# Reading a Nanobody Interface, One Variant at a Time

The surface that the binder covers is a shallow patch where a loop of prolines and small residues meets a hairpin carrying basic and greasy side chains, with parts of two helices at its edge. It belongs to an HTH marR-type domain-containing protein from Halobacteria, and the sequence used may be one domain of it. The binder is a nanobody, a single antibody domain that makes contact mostly through three loops, CDR1 to CDR3. Everything here, structures and outcomes alike, is a computed prediction; nothing has been measured.

Target sequence: MGSPGRKKDVSDMEILRAIQTIPGPAFLTSELADRIGLSRQGTSRRLHDLEEEGLLATKKAGGRRLWWLTYDGERRLAEDSS

Starting nanobody sequence: EVQLVESGGGLVQAGGSLRLSCAASGSISSILVMGWYRQAPGKQRVVVASITSDGSTIYSNSVKGRFTISRDNAKNTVYLQMNSLKPEDTAVYYCWLLKESSKHYWGQGTQVTVSS

This is the structural model for those sequences.
């Protein structure tokens, strides 16, 4: 049975792979939300979790929050595909 | 709508330096970030460096301390100074930008080849 509070079972690796489909090296929360089918709020929570793990980095610029893969995030993707 | 023109690529020996330039023209208001990514043959693209609209810089660990990104706001041009080049830096380098509208733009790329 699923635990209370779970909305969608999207893995961290699925999220990291979806980030690779975004055309640039940095992206906005809404771009990822569209790709993984989560709400913007749910996507933001998952992105902050990945940032706390050191797989993503983030910065505010121009009133928007930018995200990008760290070296560890890129390495995680490369290791998983081998 | 937005055109990005890269220049400055070429062939250089390991330990050498190159300076890349990328000029943005067209509908260039509301740019959030400009930067560079690179792609070697048969490999995925990787982030190299970016500079935000407020001047903050972002570097991948593989280039930190060797590469410096800078911006000339009057010309909407970014520069990538690449020092202490290594053969693993060999790739096509693409200028890229992201606007507040979520639109991404990139150039045709410039080849950098570092011989050992």
């Amino acid at each position: 049975m699923g635990s209370p509070g779970r909305k969608k079972d999207v893995s961290d690796m699925e999220i990291l792979r979806a980030i690779q489909t975004i055309p640039g090296p940095a992206f906005l929360t809404s771009e990822l939300a569209d790709r993984i089918g989560l709400s913007r709020q749910g996507t933001s929570r998952r992105l902050h979790d990945l940032e706390e793990e050191g797989l993503l980095a983030t910065k505010k610029a121009g009133g928007r929050r930018l995200w990008w893969l760290t070296y560890d995030g890129e390495r995680r993707l490369a290791e998983d595909s081998s | 709508e937005v055109q990005l023109v890269e220049s400055g690529g070429g062939l250089v020996q390991a330990g050498g330096s190159l300076r890349l330039s990328c000029a943005a023209s067209g509908s260039i208001s509301s740019i959030l970030v400009m930067g560079w990514y690179r792609q070697a043959p048969g490999k995925q693209r990787v982030v190299v460096a970016s500079i935000t609209s407020d001047g903050s810089t972002i570097y991948s660990n593989s280039v930190k301390g060797r590469f410096t990104i800078s911006r000339d706001n009057a010309k909407n041009t970014v520069y990538l100074q690449m020092n202490s080049l290594k053969p693993e830096d060999t790739a096509v380098y693409y200028c890229w930008l992201l606007k507040e509208s979520s639109k991404h733009y990139w150039g045709q790329g410039t080849q950098v080849t570092v011989s050992s």

Numbering runs sequentially along each chain, so it differs from standard antibody schemes.

In the starting model, the binder's CDR3 spans the loop side of the patch. Its W96 covers target residues G24, P25 and A26, L98 rests on L28, and H104 touches P23, G24 and E31 while hydrogen-bonding to E31. The backbone of the binder's E100 bonds to R64. On the hairpin side, the binder's L32 and V33 (CDR1) meet L28, G62, R64 and L66, while T52, S56 and I58 (CDR2) reach A61, K59 and W68. The framework residue R45 bonds to the target's backbone at I22 and G24.

Each variant below is compared with the best design so far, which at first is the starting design.

## 1. V33Y and L98M

What happens when CDR1 takes V33Y and CDR3 takes L98M? The pair is computed to be unfavorable, so the starting design remains the best design so far. Y33 still touches the target's L66, and M98 still touches L28, but the neighboring L32 loses its own contact with L28. One possible reason is that the bulkier tyrosine crowds a spot that suits valine; the pair doesn't show which substitution matters more.

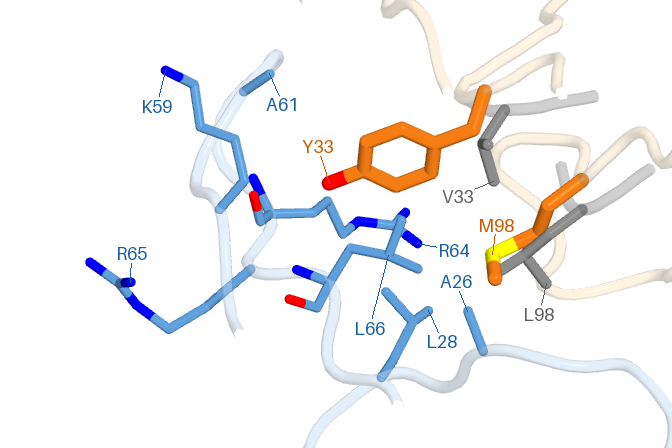
Close-up of V33Y and L98M near target residues L28, A61 and L66, with the old side chains gray, the new ones orange and the target's residues blue. Each close-up shows one of several predicted models, with close polar atoms joined by dashes; only those that persist from model to model count as bonds in the text.

## 2. L98R and H104F

How does CDR3 fare with L98R and H104F together? This variant is computed to be strongly unfavorable, and neither substitution is kept. L98 sits on the target's L28, and H104 bonds to E31. The model gives no reliable placement for the new side chains, so contacts can't explain the result. Phenylalanine can't form histidine's side-chain hydrogen bond, which may contribute.

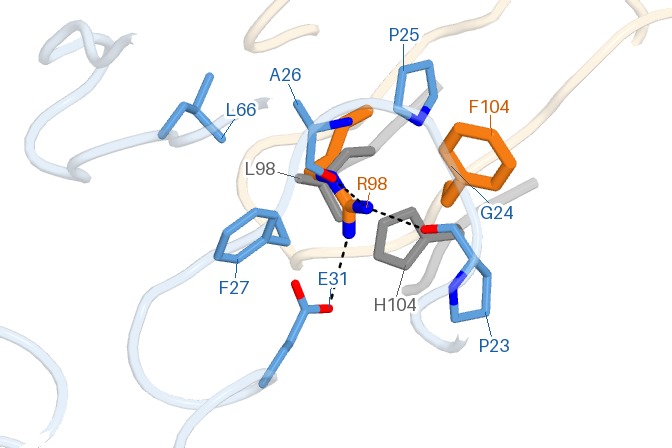
Close-up of L98R and H104F near target residues P23, G24 and E31.

## 3. L32I and S102T

Does the interface respond to L32I in CDR1 and S102T in CDR3? Computed to be neither favorable nor unfavorable, the variant is about level with the best design so far, which stays unchanged. I32 keeps L28 and R64 but loses G62, and T102 still touches E31. Both substitutions are conservative in size and polarity, which probably explains the small effect.

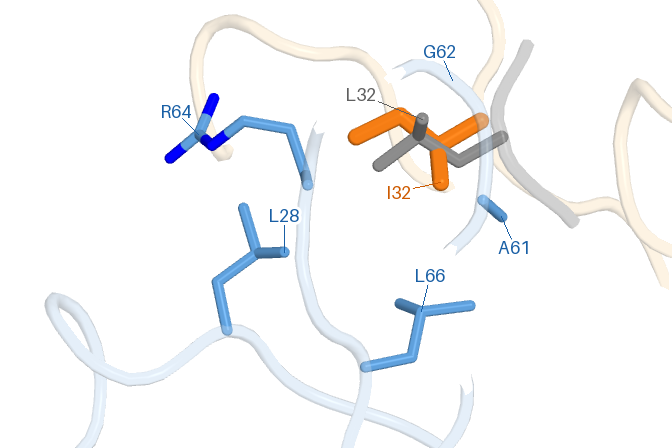
Close-up of L32I near target residues L28, G62 and R64.

## 4. S53I and D54E

What do S53I and D54E, side by side in CDR2, do to the design? Together they are computed to be favorable, and both are carried forward. Before the change, S53 and D54 make only marginal contact with the hairpin. I53 remains marginal, near G62, but E54 now rests on A61 and its side chain hydrogen-bonds to the backbone of G62. L32 also gains A61. Glutamate's longer side chain plausibly helps it reach, though the variant doesn't separate its effect from that of I53.

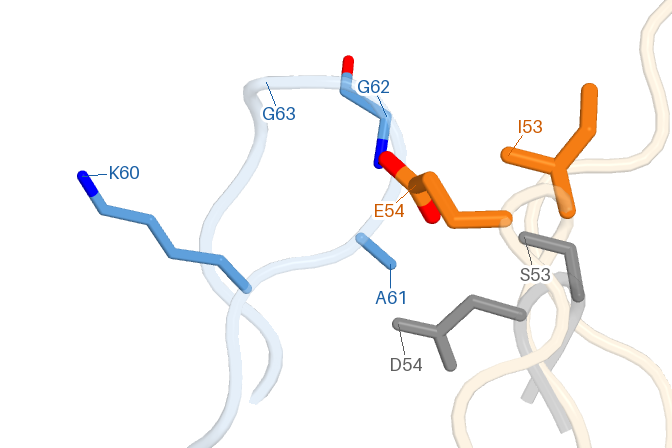
Close-up of S53I and D54E near target residues K60, A61 and G62.

## 5. I53Y and I58M

How does CDR2 take to I53Y and I58M? The variant is computed to be unfavorable, so I53 and I58 stay. Y53 has no steady contact with the target, where I53 had a slight one with G62. M58 keeps W68 but loses K59, and E54 loses A61. The larger tyrosine may disturb its neighbor E54, but either substitution could be responsible.

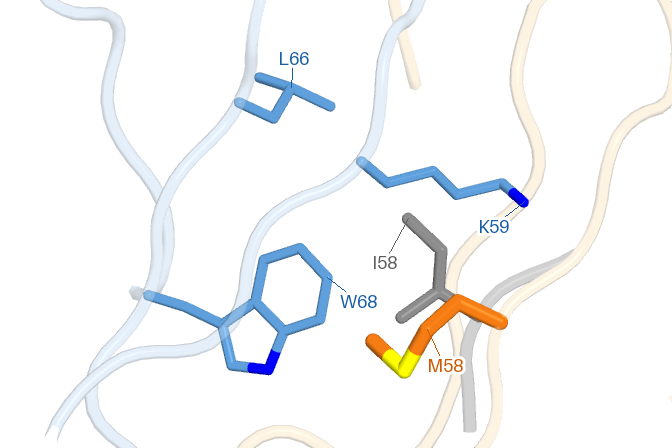
Close-up of I58M near target residues K59, L66 and W68.

## 6. L32M and I58S

Can L32M in CDR1 and I58S in CDR2 serve the same surface? Their combination is computed to be unfavorable and is dropped. M32 keeps L28, A61 and R64, and S58 keeps K59 and W68. There are even gains: R45 meets P25, T52 meets K59, and S56 hydrogen-bonds to K59. Only E54's contact with A61 disappears. The contact list doesn't account well for the result, though small, polar serine is likely a weaker partner for W68 than isoleucine.

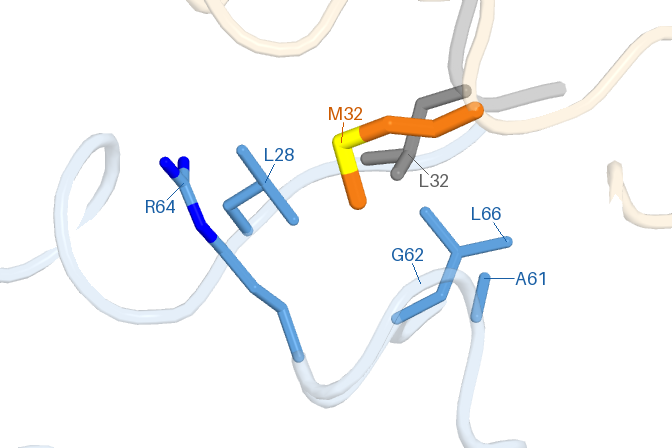
Close-up of L32M near target residues L28, A61 and R64.

## 7. L98T and H104W

What follows from L98T and H104W in CDR3? A strongly unfavorable effect is computed, and the best design so far stands. Again the modelled placement is too uncertain to compare contacts. What is at stake is L98's contact with L28 and H104's contacts with P23, G24 and E31. Threonine is less greasy than leucine and tryptophan is much larger than histidine, so either could fit poorly.

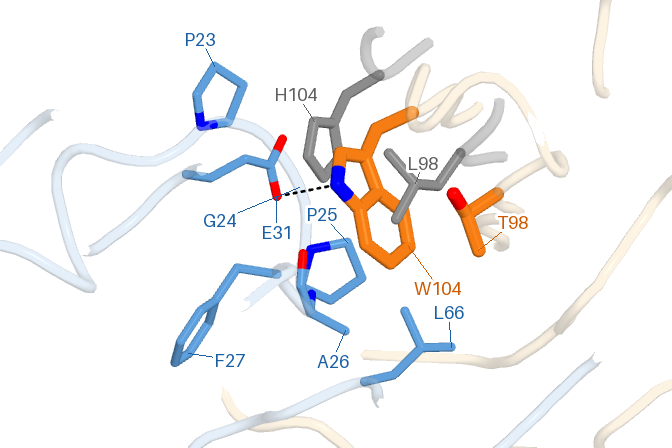
Close-up of L98T and H104W near target residues P23, G24 and E31.

## 8. E54D and H104P

What if E54D returns CDR2 to its starting residue while H104P enters CDR3? This variant is computed to be strongly unfavorable, and E54 and H104 are retained. No dependable pose comes with it. Proline lacks the side-chain hydrogen bond that H104 offers E31, which may matter, but the shorter D54 changes at the same time.

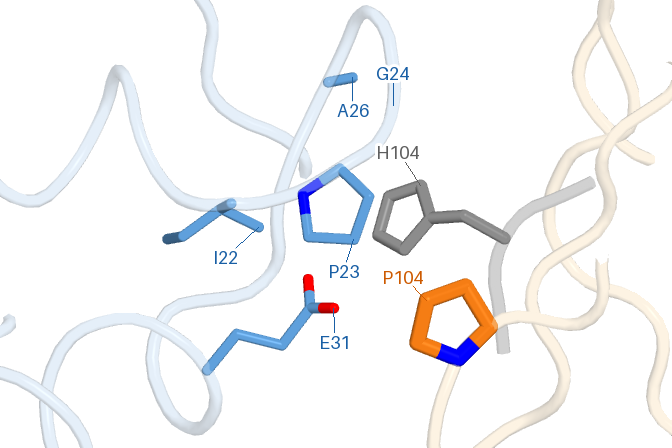
Close-up of H104P near target residues P23, G24 and E31.

## 9. V33A and S56T

How do V33A in CDR1 and S56T in CDR2 perform together? They are computed to be strongly unfavorable, and neither is adopted. A33 has only a faint contact with L66, whereas T56 touches K59 more fully than S56 does. L32 gains G62, but R45 loses both its contact with G24 and its bond to that residue's backbone. Alanine's smaller side chain probably leaves L66 less well covered.

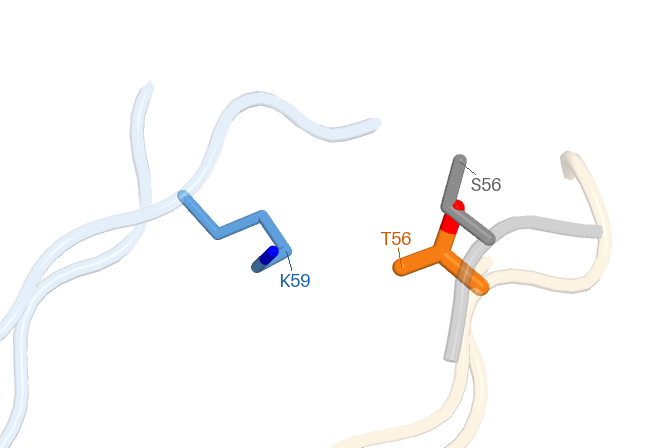
Close-up of S56T near target residue K59.

## 10. E100K and H104I

What becomes of CDR3 with E100K and H104I? The combination is computed to be strongly unfavorable, leaving the best design so far in place. E100's backbone bonds to the target's R64, and H104's side chain to E31. The variant has no trustworthy pose to show what replaces them. Lysine would bring a positive charge near the positive R64, and isoleucine can't hydrogen-bond through its side chain; both are plausible handicaps.

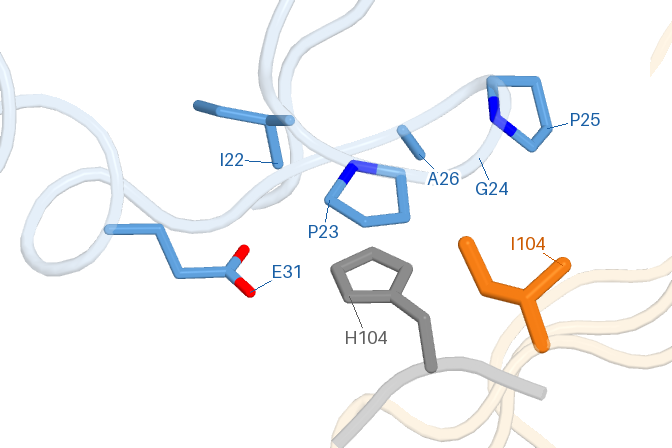
Close-up of H104I near target residues P23, G24 and E31.

## 11. L32Y and E54Q

Do L32Y in CDR1 and E54Q in CDR2 make a workable pair? Strongly unfavorable is the computed verdict, so L32 and E54 remain. Y32 looks richer on paper: it keeps L28, A61 and R64, adds G62, and bonds to the backbone of A61 and R64. H104 also gains a bond to P23's backbone. Q54, however, retains only a slight contact with G62. Losing glutamate's charge and contacts may outweigh the gains, but the pair can't prove it.

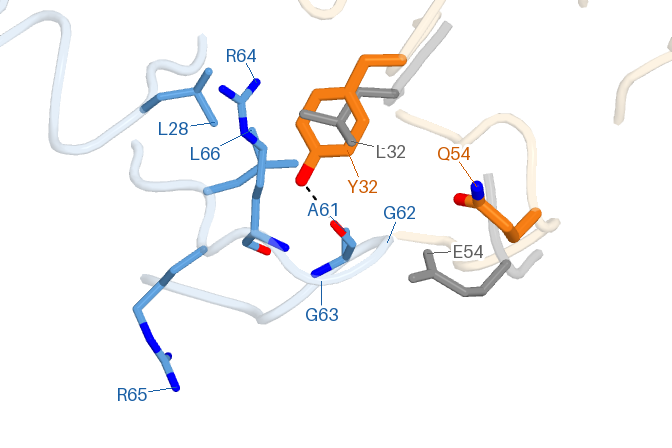
Close-up of L32Y and E54Q near target residues A61, G62 and R64.

## 12. S56E and L98R

What do two charged residues, S56E in CDR2 and L98R in CDR3, bring? The variant is computed to be strongly unfavorable and isn't carried forward. Yet E56 forms a salt bridge with K59, while R98 forms one with E31 and bonds to A26's backbone. The whole pose shifts: L32 trades L28 and R64 for L66, R45 loses its bond to I22's backbone, and W106 gains P25. A likely cost is the loss of L98's greasy contact with L28.

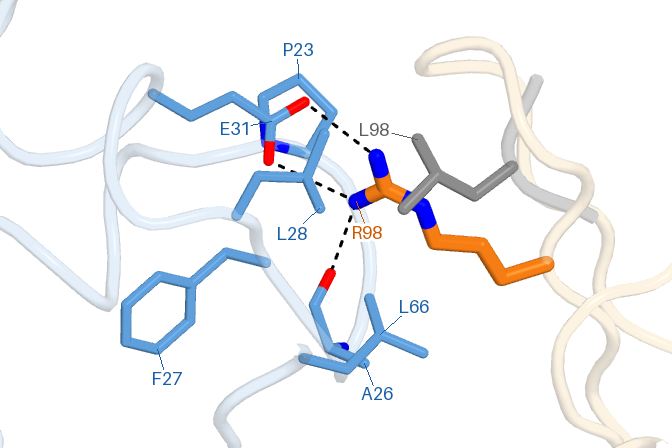
Close-up of L98R near target residues A26, L28 and E31.

## 13. L32N and E54R

How does the hairpin receive L32N and E54R? This pairing is computed to be strongly unfavorable, and both original residues stay. The modelled pose is too unsure to read contacts from. Polar asparagine is a poor substitute for leucine beside L28 and A61, and E54R puts a positive charge near a basic stretch of the target; either may contribute.

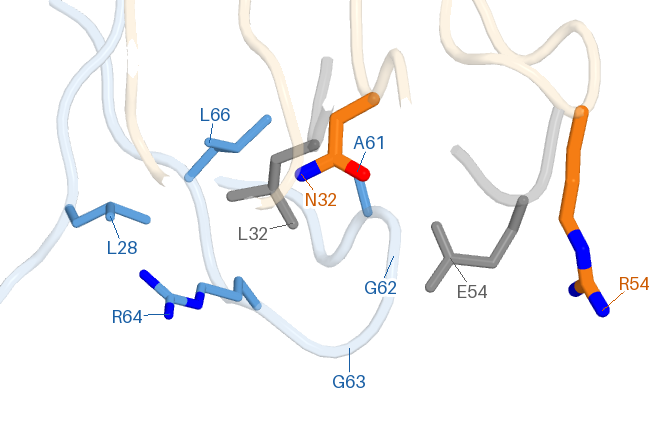
Close-up of L32N and E54R near target residues L28, A61 and G62.

## 14. L98K and H104E

What is the effect of L98K and H104E in CDR3? Computed to be strongly unfavorable, the variant leaves the best design so far untouched. K98 exchanges its contact with L28 for a salt bridge with E31. E104 loses P23 and E31, keeping only a side-chain bond to G24's backbone. Placing a negative glutamate near the negative E31 probably hurts, though L98K may share the blame.

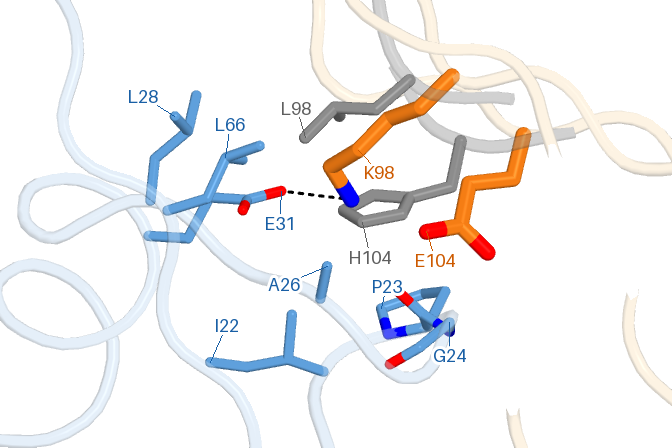
Close-up of L98K and H104E near target residues G24, L28 and E31.

## 15. V33A and W96N

What do V33A in CDR1 and W96N in CDR3 do in combination? They are computed to be strongly unfavorable, and V33 and W96 are kept. V33 covers L66, and W96 covers P25 and A26, but the variant's own contacts can't be read with confidence. Both substitutions shrink a greasy side chain, and asparagine is also polar, so poorer coverage is a reasonable guess.

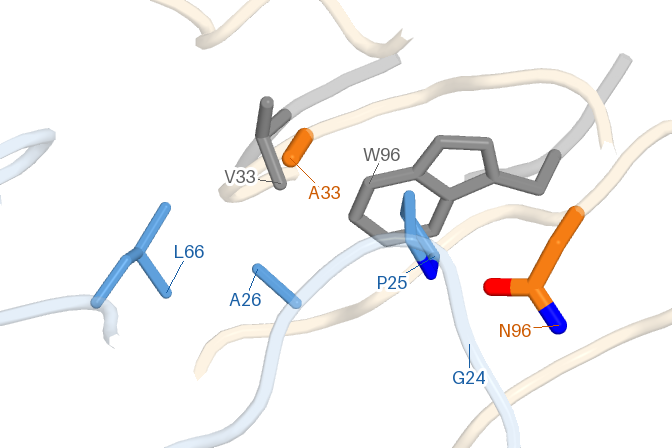
Close-up of V33A and W96N near target residues P25, A26 and L66.

## 16. I58P and W96F

What changes with I58P in CDR2 and W96F in CDR3? The variant is computed to be favorable, and P58 and F96 both join the best design so far. P58 keeps W68 but gives up K59, while F96 holds P25 and A26 just as W96 does. R45 gains P25, and H104 gains a bond to G24's backbone. Phenylalanine keeps an aromatic ring on the proline loop, which may be why the smaller side chain is accepted; the source of the gain isn't isolated.

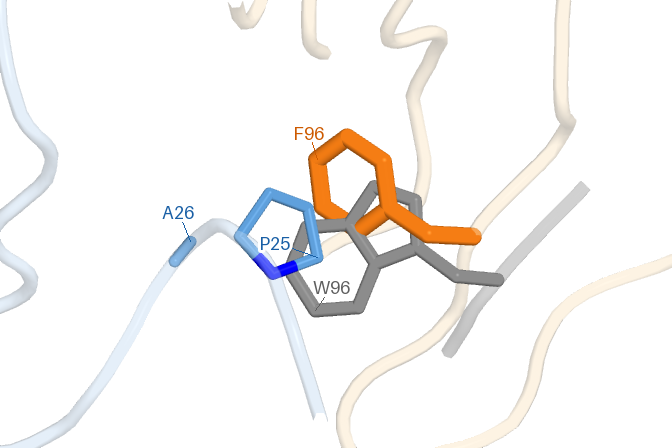
Close-up of W96F near target residues P25 and A26.

## 17. F96W and L98I

Does restoring tryptophan through F96W, alongside L98I, alter the design? The computed effect is neither favorable nor unfavorable, so F96 and L98 stay. W96 holds the same P25 and A26, while I98 moves from L28 to A26. P58 regains K59, S102 bonds to R64, and H104 swaps its backbone bond at G24 for one at P23. Against this, R45 loses its bonds to the backbone of I22 and P23. Similar greasy character at both positions fits the level result.

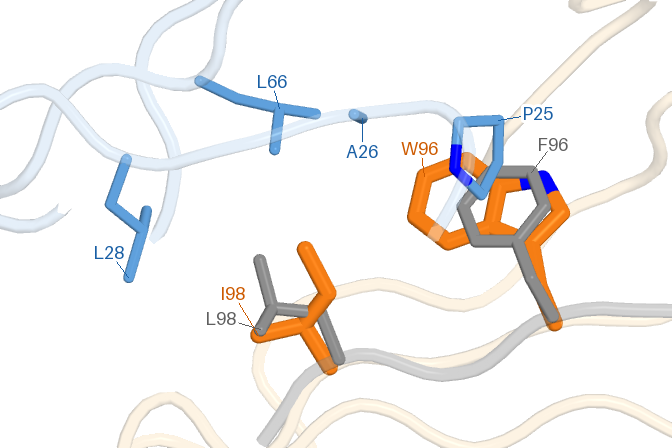
Close-up of F96W and L98I near target residues P25, A26 and L28.

## 18. E100D and S102A

How does CDR3 respond to E100D and S102A? This variant is computed to be favorable, and both substitutions are carried forward. D100 keeps the backbone bond to R64 and adds a salt bridge with it, while A102 still touches E31. L98 gains F27, although R45 loses its bond to P23's backbone, F96 loses A26, and H104 loses its bond to G24's backbone. The new pairing of opposite charges is a likely contributor, but S102A isn't tested separately.

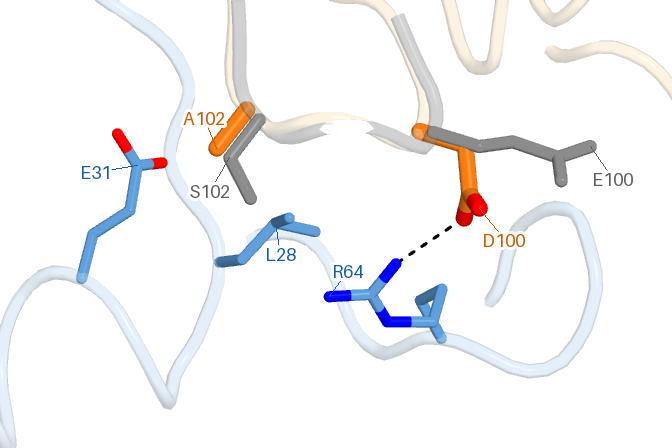
Close-up of E100D and S102A near target residues E31 and R64.

## 19. E54K and S56M

What happens to CDR2 with E54K and S56M? The pair is computed to be strongly unfavorable, so E54 and S56 remain. E54 touches A61 and bonds to G62's backbone, and S56 touches K59; no reliable pose shows what becomes of these contacts. Lysine reverses the charge at position 54, close to the target's own K59 and K60, so repulsion is a plausible factor.

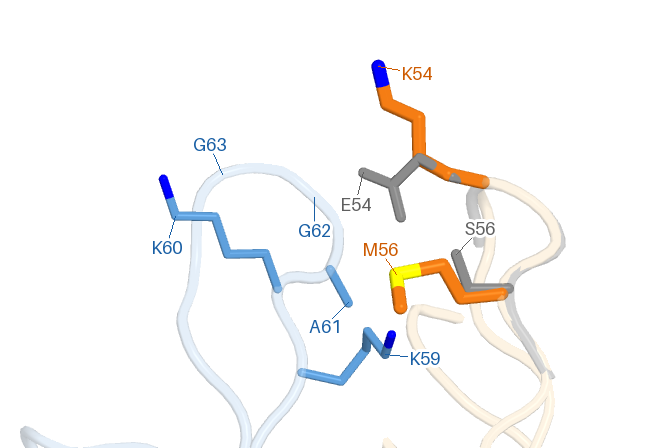
Close-up of E54K and S56M, laid onto the earlier design's pose, near target residues K59, A61 and G62.

## The final design and what this target wants

The overall best is the design after E100D and S102A. It carries S53I, D54E, I58P, W96F, E100D and S102A, and it is computed to be strongly favorable relative to the start, with a confidently modelled interface.

Final nanobody sequence: EVQLVESGGGLVQAGGSLRLSCAASGSISSILVMGWYRQAPGKQRVVVASITIEGSTPYSNSVKGRFTISRDNAKNTVYLQMNSLKPEDTAVYYCFLLKDSAKHYWGQGTQVTVSS

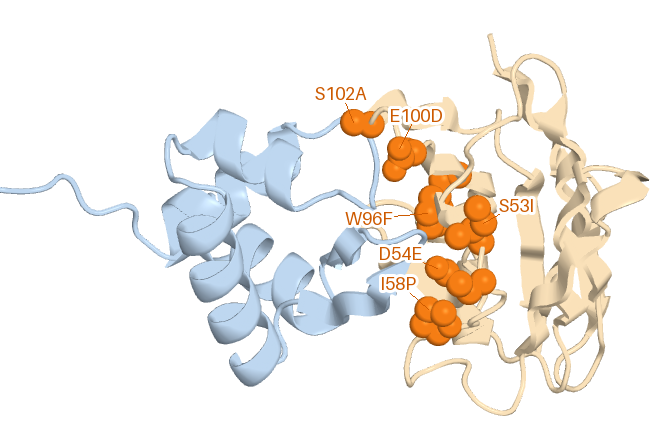
The whole final complex, with the target pale blue, the binder pale orange, and the side chains that differ from the start shown as orange spheres.

The predictions favor a binder that is greasy and aromatic over the proline loop, and that places selected charges around the hairpin. Every variant changes two positions, so each lesson below is a pattern, not an isolated effect.

At position 104, keep histidine, which touches P23 and G24 and bonds to E31. Phenylalanine, tryptophan, proline, isoleucine and glutamate all appear in strongly unfavorable variants. At 98, choose a greasy, branched side chain: leucine serves well and isoleucine looks tolerated, methionine appears in a milder loss, and arginine, lysine and threonine in large ones. New salt bridges to E31 don't rescue the charged choices. At 96, an aromatic ring suits P25; asparagine appears in a strongly unfavorable pair.

Facing the hairpin, position 32 favors leucine, with isoleucine about equal. Methionine, tyrosine and asparagine all come with losses, even when tyrosine adds contacts. Position 33 favors valine against L66, since both the larger tyrosine and the smaller alanine do worse. At 54, glutamate is the best supported choice: aspartate, glutamine, arginine and lysine each appear in strongly unfavorable pairs. At 53, isoleucine is preferable to tyrosine, and at 58 proline looks good beside W68, while methionine and serine don't.

Near R64, position 100 favors a negative residue, with aspartate forming a salt bridge; avoid lysine. Position 102 is forgiving of small residues. Serine at 56 is the safe choice, because threonine, glutamate and methionine all sit in losing pairs, though their partners may be to blame. Above all, don't judge a substitution by its number of contacts: several variants gain them and are still predicted to bind less well.